The target is a 2Fe-2S iron-sulfur cluster-binding protein from Colwelliaceae.

Target sequence: MGQVTFIETCGTVHEVEIAKGSTLLDAAIQNSIPGMPGACGGDAVCATCHCTVEDEWLNKLPEMSEDEFFMLQSMDDHQPNSRLGCQIRMKDDLDGMIVIVQDN

Starting minibinder sequence: SREEIIKKEMRKIFLALEDIYMFLKEKIEEKKKGKAEMSEKEKREVRRRQEKALSILKMFKEMAEEERLKRFIERRIEKTKELYEELMRALQ

Modelled complex:
């Protein structure tokens, strides 16, 4: 288990405990966090799970796949710290991670 | 540029496909609970929307110049077809 803070663009804060190996998308759905509806279930890279990751944790994330890269490139609000929540699985060194849920 | 235009327009298609899959997943849950099943008209409309979206993705694949982008589009086409077939089988 580890804690992740999801912040909506409106400023609403959600502190969520996430089981090791679960994705940020899974956790967002389970906790009814707005902005991550997660239509595709994680096997395909989802267009609706865009978030940004605070810099402290950015270098701890797995390398972005080509699928994630091109999906993010399709987004007008794509930023250098953008990731897809279905591609981030919880692990110990991500404890305390802060992400901002984008308008999906 | 052409590649950037393709990427932005593909997002609209991805969102349309995700809407279809969310709708189908909701209908599968309703069926499990014994509620009304999809009408034949609804099934035809879903199929039409799916086929139109795939046709547009195939066009974007042909227009793309970067080989990695072509492969990405092709993988998206394959994955969306697989998911669609899986969901439609569950509604039979």
């Amino acid at each position: 288990m580890g804690q992740v803070t999801f912040i909506e663009t409106c400023g609403t804060v959600h502190e969520v405990e996430i089981a090791k190996g679960s994705t940020l998308l899974d956790a967002a759905i389970q906790n009814s966090i707005p902005g991550m509806p997660g239509a595709c279930g994680g096997d395909a890279v989802c267009a609706t799970c865009h978030c940004t990751v605070e810099d402290e944790w950015l270098n701890k994330l797995p390398e972005m796949s080509e699928d994630e890269f091109f999906m993010l490139q399709s987004m007008d609000d794509h930023q250098p710290n953008s990731r897809l929540g279905c591609q981030i699985r919880m692990k110990d060194d991500l404890d305390g991670m802060i992400v901002i849920v984008q308008d999906n | 540029s052409r590649e950037e235009i393709i990427k932005k327009e593909m997002r609209k298609i991805f969102l349309a496909l995700e809407d279809i899959y969310m709708f189908l997943k909701e209908k599968i849950e309703e069926k499990k609970k014994g509620k009304a099943e999809m009408s034949e008209k609804e099934k035809r409309e879903v199929r039409r929307r799916q086929e139109k979206a795939l046709s547009i993705l195939k066009m974007f694949k042909e227009m793309a110049e970067e080989e990695r982008l072509k492969r990405f589009i092709e993988r998206r086409i394959e994955k969306t077809k697989e998911l669609y077939e899986e969901l439609m089988r569950a509604l039979q």

All structures here, and the effect of each sequence change, come from computational prediction and have not been measured.

The first mutant makes three replacements in helix 3 of the binder, L69Y/R75Q/K79P. Leu69 rests against target Phe70, Arg75 forms salt bridges with target Glu66 and Asp67, and Lys79 has no consistent partner. For this mutant, predicted affinity falls sharply relative to the starting design, which remains the current lead. It cannot be placed reliably on the target, so its contacts are unknown. Proline lacks the backbone NH that a helix needs and is a natural suspect, though the other replacements may also hurt.

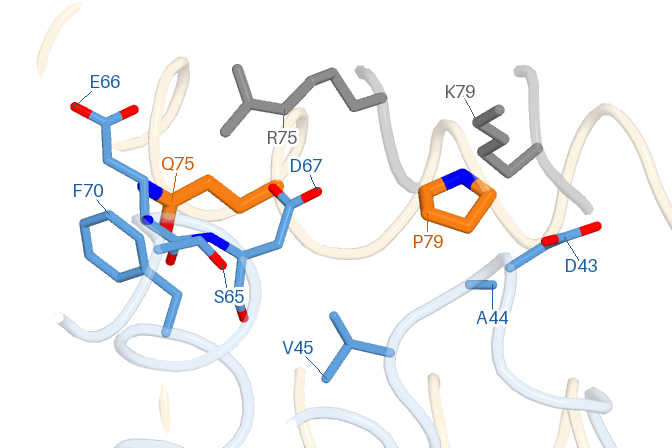
R75Q and K79P overlaid on the starting pose near target Asp43, Glu66 and Asp67, with old side chains gray, new ones orange and target residues blue. These views use one predicted model apiece and draw its polar contacts as dashes; the text follows the consensus of the predictions, so the two can differ.

R76Q replaces a helix 3 arginine that pairs with target Asp67. The binder ends up binding better in the prediction, and this mutant becomes the current lead. Gln76 hydrogen-bonds to the backbone of target Ala44, while binder Lys25 and Lys79 gain bonds to the target backbone at Gly38 and Asp43, respectively. A neutral amide may suit this loop better than an arginine drawn toward Asp67.

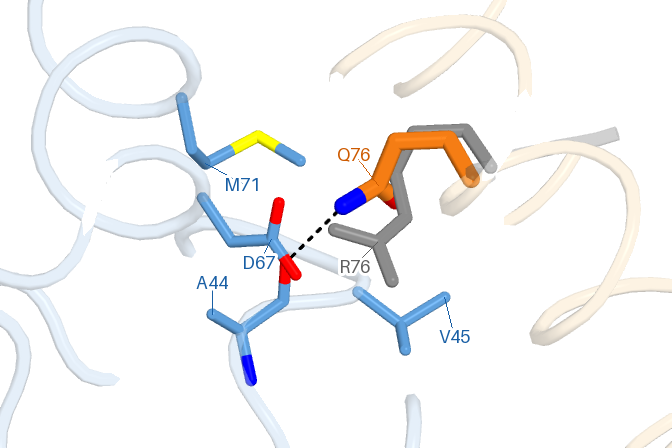
R76Q with target Ala44, Val45, Asp67 and Met71.

R11K/F14M/F72I alters helices 1 and 3. Arg11 lies against target Ser74 and Met75, Phe14 against target Met71 and Ser74, and Phe72 against target Asp67, Phe70 and Met71. This mutant is predicted to bind far more loosely than the current lead and is dropped. No dependable bound arrangement emerges. Losing both aromatic rings around target Met71 plausibly hollows out the interface, but no single replacement can be blamed.

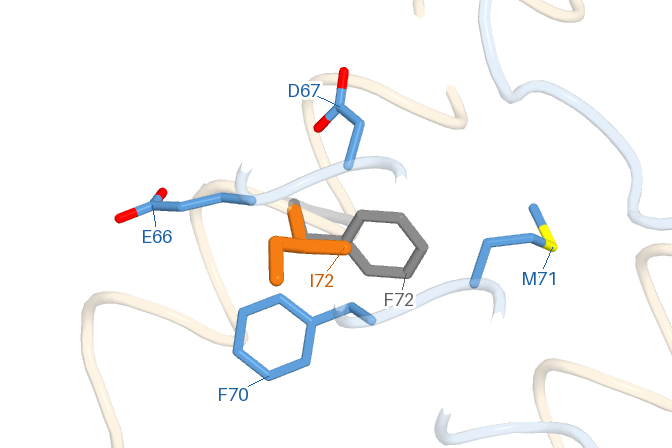
F72I overlaid on the current lead's pose, beside target Glu66, Asp67, Phe70 and Met71.

L69I/Q76S changes the binder leucine touching target Phe70 and the glutamine bonded to target Ala44. Once the pair is introduced, the modelled interaction weakens, so neither is kept. Ile69 still meets Phe70, whereas Ser76 has no lasting contact. Serine is probably too short to reach the loop, although Ile69 may contribute to the loss.

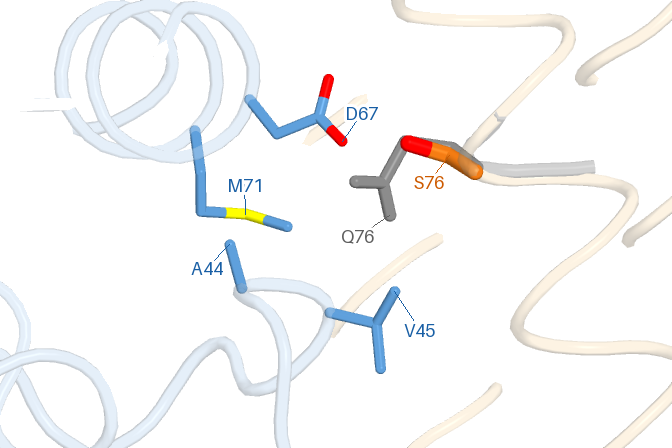
Q76S with target Ala44, Val45, Asp67 and Met71.

A53G removes a methyl group from helix 2, at a position with no regular target contact. Computed affinity falls relative to the current lead, and alanine stays. Gly53 does not engage the target either, yet contacts elsewhere disappear, including the salt bridge from binder Arg71 to target Glu66. Glycine favors helices much less than alanine does, so it may unsettle the fold that supports the binding face.

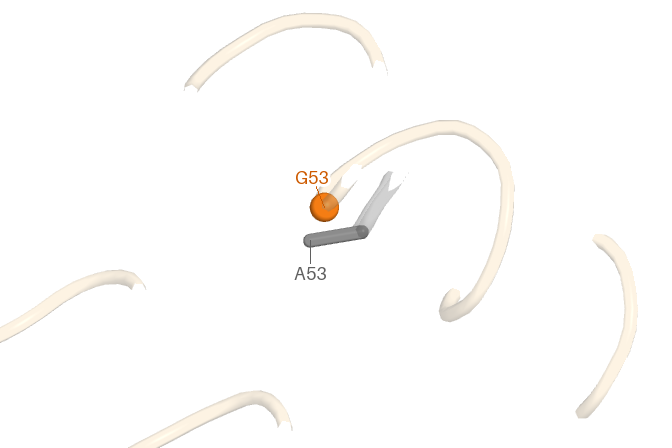
A53G, with no target residue near enough to draw.

K7L/L15I falls in helix 1, where Lys7 touches target Phe70 and hydrogen-bonds to target Gln73, and Leu15 has no stable partner. The binder is predicted to end up binding far better, and both replacements enter the current lead. Leu7 sits against target Phe70 and Ser74, while Ile15 stays unengaged. Binder Lys8 gains bonds to the backbone of target Gln73 and Met75, and binder Tyr21 meets target Ala39. A nonpolar leucine beside an aromatic ring is an attractive explanation, but its effect cannot be separated from that of Ile15.

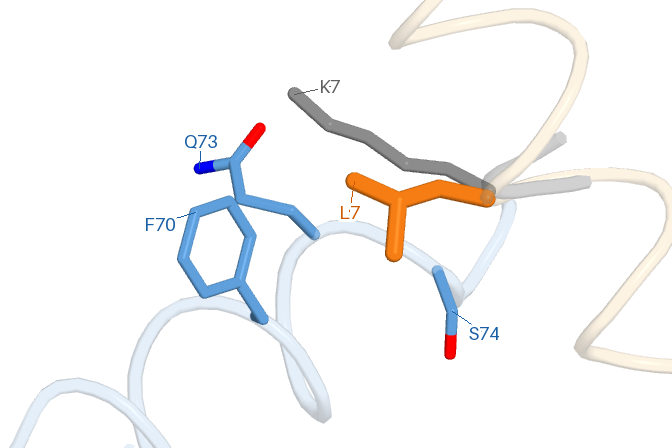
K7L with target Phe70, Gln73 and Ser74.

M22Y puts a ring in place of the helix 1 methionine that covers target Pro37 and Ala39. In predicted binding it is probably indistinguishable from the current lead, which keeps methionine. Tyr22 covers the same residues, while binder Lys8 and Glu18 lose bonds to the target backbone at Gln73 and Ala47. This patch seems to accept either large side chain.

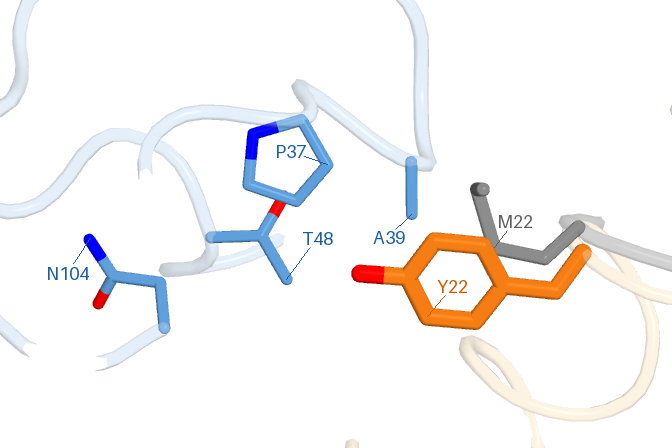
M22Y with target Pro37, Ala39, Thr48 and Asn104.

A36S/R49D/E82R changes a binder loop, helix 2 and helix 3, respectively, at positions without persistent target contacts. With these introduced, the predicted interaction strengthens, and all three join the current lead. The new residues also stay off the target, and binder Lys8 loses its bond to target Gln73, so the contacts do not explain the gain.

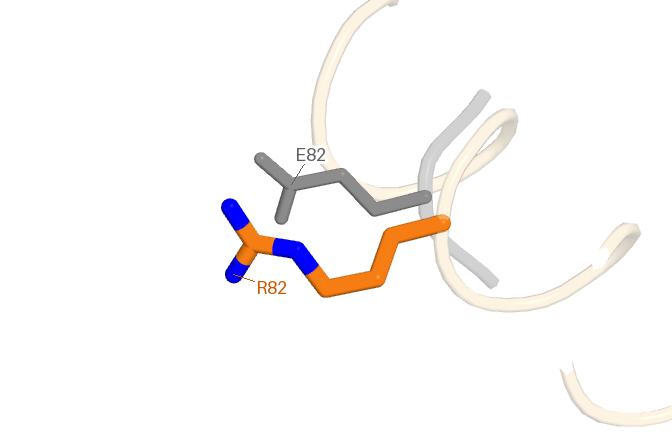
E82R, with no target residue within drawing range.

E30A removes a helix 1 charge that has no regular partner on the target. Predicted affinity stays about level, and the current lead is unchanged. Ala30 is equally uninvolved and no other contact shifts, suggesting that the interface has little use for this side chain.

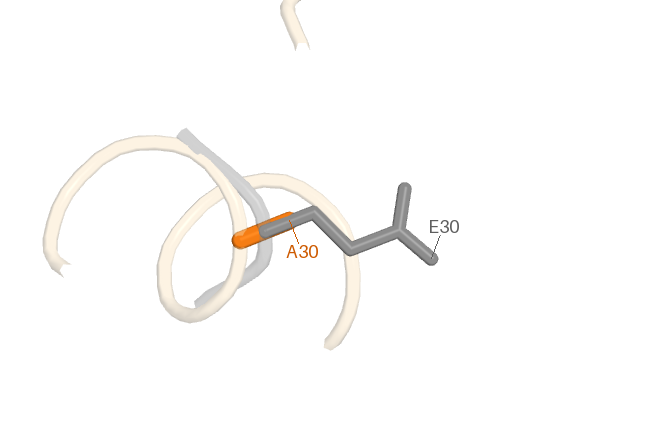
E30A, with no target residue close enough to show.

E18Y replaces a helix 1 glutamate that nestles among target Ala39, Cys46 and Thr48 and hydrogen-bonds to the backbone of target Ala47. The modelled binder ends up binding far worse, so glutamate stays. Tyr18 touches target Pro37, Ala39 and Thr48 but lacks the backbone bond, and binder Met22 loses Pro37. A carboxylate is a good acceptor for a backbone NH, and a bulky ring probably cannot reproduce that fit.

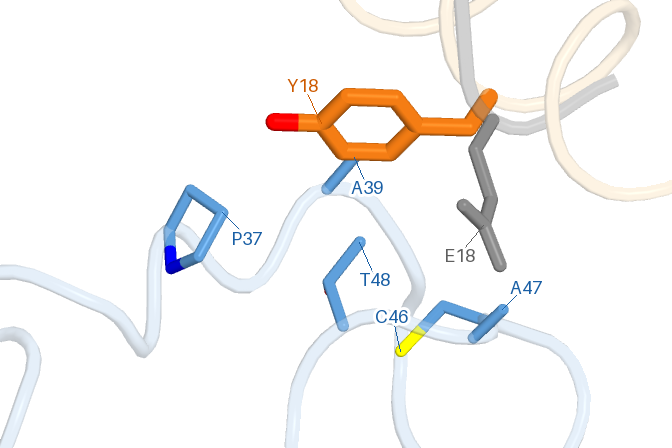
E18Y with target Pro37, Ala39, Cys46, Ala47 and Thr48.

E18L/K79M/L83Y changes the same glutamate and two helix 3 residues. By now Lys79 forms salt bridges with target Asp43 and Asp67, bonds to the Asp43 backbone and touches target Val45, while Leu83 meets target Cys40. The mutant is expected to be far looser than the current lead and is set aside. Leu18 retains only target Ala39 and Thr48, and Met79 only Val45, although Tyr83 adds bonds to the backbone of target Ala39 and Gly41. The polar interactions lost at positions 18 and 79 may outweigh anything tyrosine offers.

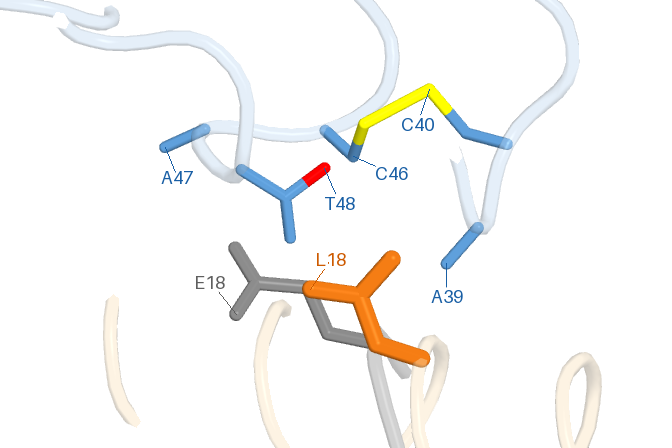
E18L with target Ala39, Cys40, Cys46, Ala47 and Thr48.

In M22Y/E66D/L83N, Met22 starts against target Pro37 and Ala39 and Leu83 against target Cys40, while the binder's own Glu66 sits in a loop with no settled contact. Once these replacements are made, the computed interaction persists essentially unaltered, and none is adopted. Tyr22 keeps Ala39, Asp66 remains free, and Asn83 shifts to target Gly41 and Gly42. Position 83 therefore appears not to require a hydrophobic residue.

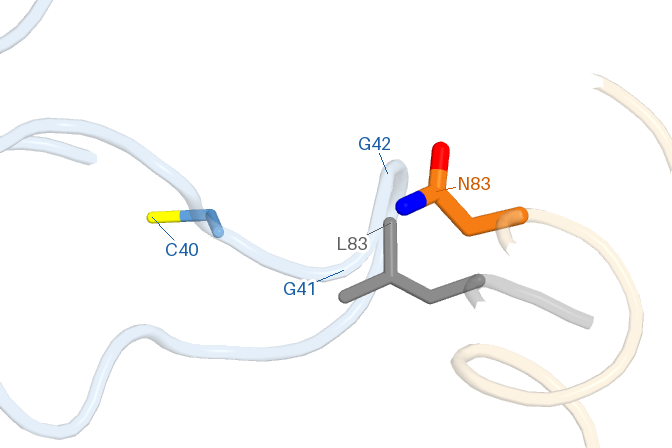
L83N with target Cys40, Gly41 and Gly42.

R75K exchanges one positive residue for another in helix 3, where arginine bridges target Glu66 and Asp67. Predicted affinity falls relative to the current lead, and arginine is retained. Lys75 pairs only with Asp67, and binder Arg68 also loses its salt bridge to target Glu66. The broad guanidinium group of arginine probably spans neighboring carboxylates in a way that the lysine amine cannot.

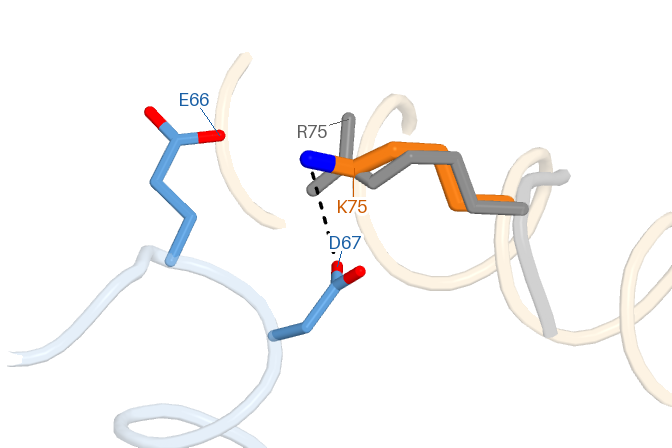
R75K with target Glu66 and Asp67.

L7Q/I20L/Y21H lies within helix 1. Leu7 contacts target Phe70 and Ser74, Ile20 has no consistent partner, and Tyr21 now leans on target Cys40. This binder ends up with far worse predicted binding and is discarded. Gln7 keeps Ser74 but loses Phe70, and neither Leu20 nor His21 holds on to the target. The result fits a preference for nonpolar packing at position 7, though losing the tyrosine could matter too.

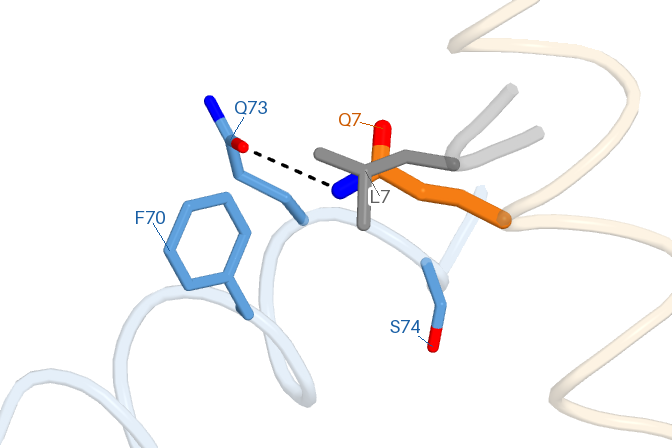
L7Q with target Phe70, Gln73 and Ser74.

R11G strips away the helix 1 side chain lying along target Ser74 and Met75. Its expected affinity is hard to tell from that of the current lead, which keeps arginine. Gly11 only grazes Ser74, so the arginine's contacts apparently add little. This hints that the earlier R11K/F14M/F72I loss came mainly from removing one or both phenylalanines, although the surrounding sequence has since changed.

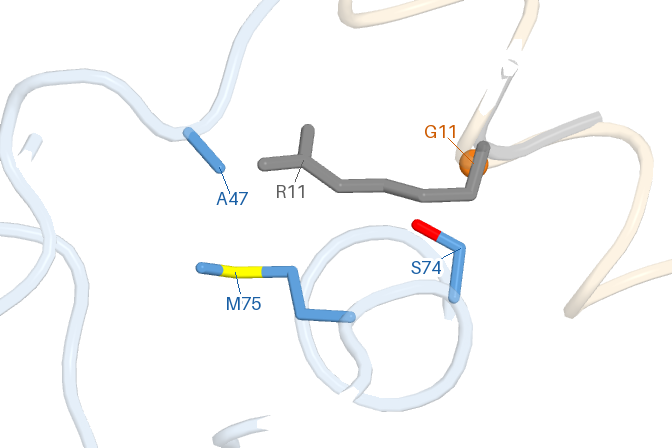
R11G with target Ala47, Ser74 and Met75.

E18F/Q76K replaces two binder residues that bond to the target backbone, Glu18 at Ala47 and Gln76 at Ala44. With both introduced, the predicted interaction weakens greatly, and the current lead stands. Lys76 preserves the Ala44 bond and touches target Met71. Phe18 lies against target Pro37, Ala39, Cys46 and Thr48 without bonding to Ala47. The resemblance to E18Y makes position 18 the likelier cause, without clearing Lys76.

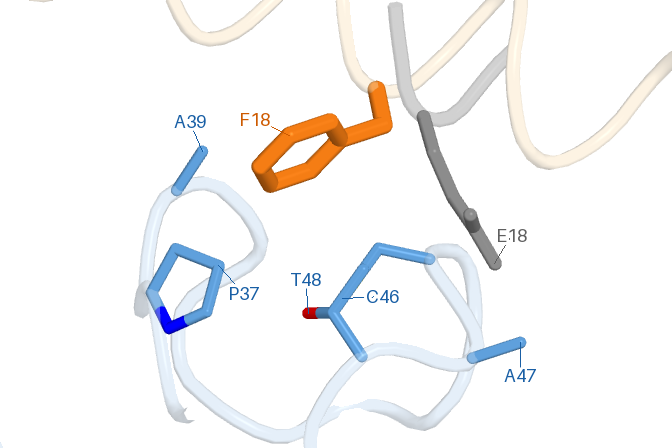
E18F with target Pro37, Ala39, Cys46, Ala47 and Thr48.

E18D/F72Y/L83V shortens the binder glutamate at target Ala47, adds a hydroxyl to the ring against target Asp67, Phe70 and Met71, and trims the leucine on target Cys40. For this mutant, computed affinity falls steeply, and it is not kept. Asp18 touches only target Ala39, Tyr72 loses Met71, and Val83 scarcely reaches Cys40. Charge alone may be insufficient at position 18 without glutamate's reach, though any of the three replacements could contribute.

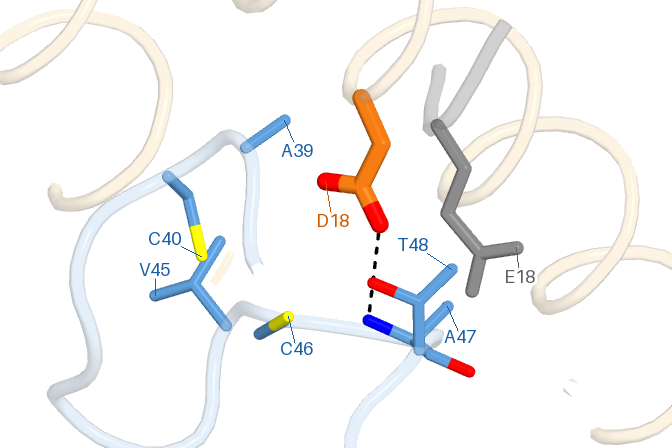
E18D with target Ala39, Cys40, Val45, Cys46, Ala47 and Thr48.

The best design overall is thus the current lead, K7L/L15I/A36S/R49D/R76Q/E82R, which is predicted to bind far better than the start and has a confidently modelled interface.

Final sequence: SREEIILKEMRKIFIALEDIYMFLKEKIEEKKKGKSEMSEKEKREVRRDQEKALSILKMFKEMAEEERLKRFIERQIEKTKRLYEELMRALQ

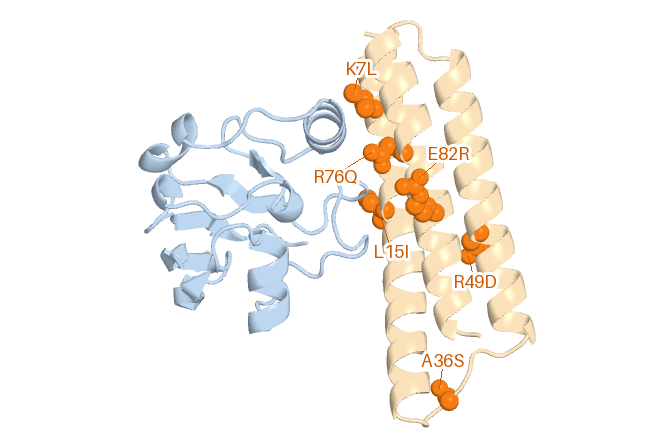
The final complex, with the target pale blue, the binder pale orange and side chains that differ from the start as orange spheres.

The predictions favor a binder whose helices 1 and 3 cover target Phe70, Met71 and Ser74 with nonpolar side chains: leucine at positions 7 and 69 and phenylalanine at 14 and 72, although these were varied only in combinations. Beside that patch, the target's acidic Glu66, Asp67 and Asp43 are met by binder Arg68, Arg71, Arg75 and Lys79, with arginine preferred over lysine at 75.

Along the target loop from Pro37 to Thr48, the predictions favor polar side chains long enough to bond to the backbone, particularly binder Glu18 and Gln76. Every mutant lacking Glu18 fares far worse, whereas binder positions 11, 22, 30 and perhaps 83 tolerate some change. The things to avoid are replacing Glu18, giving up nonpolar packing around target Phe70 and Met71, and placing helix-disrupting residues in the binder at sites such as 53 (glycine) and probably 79 (proline).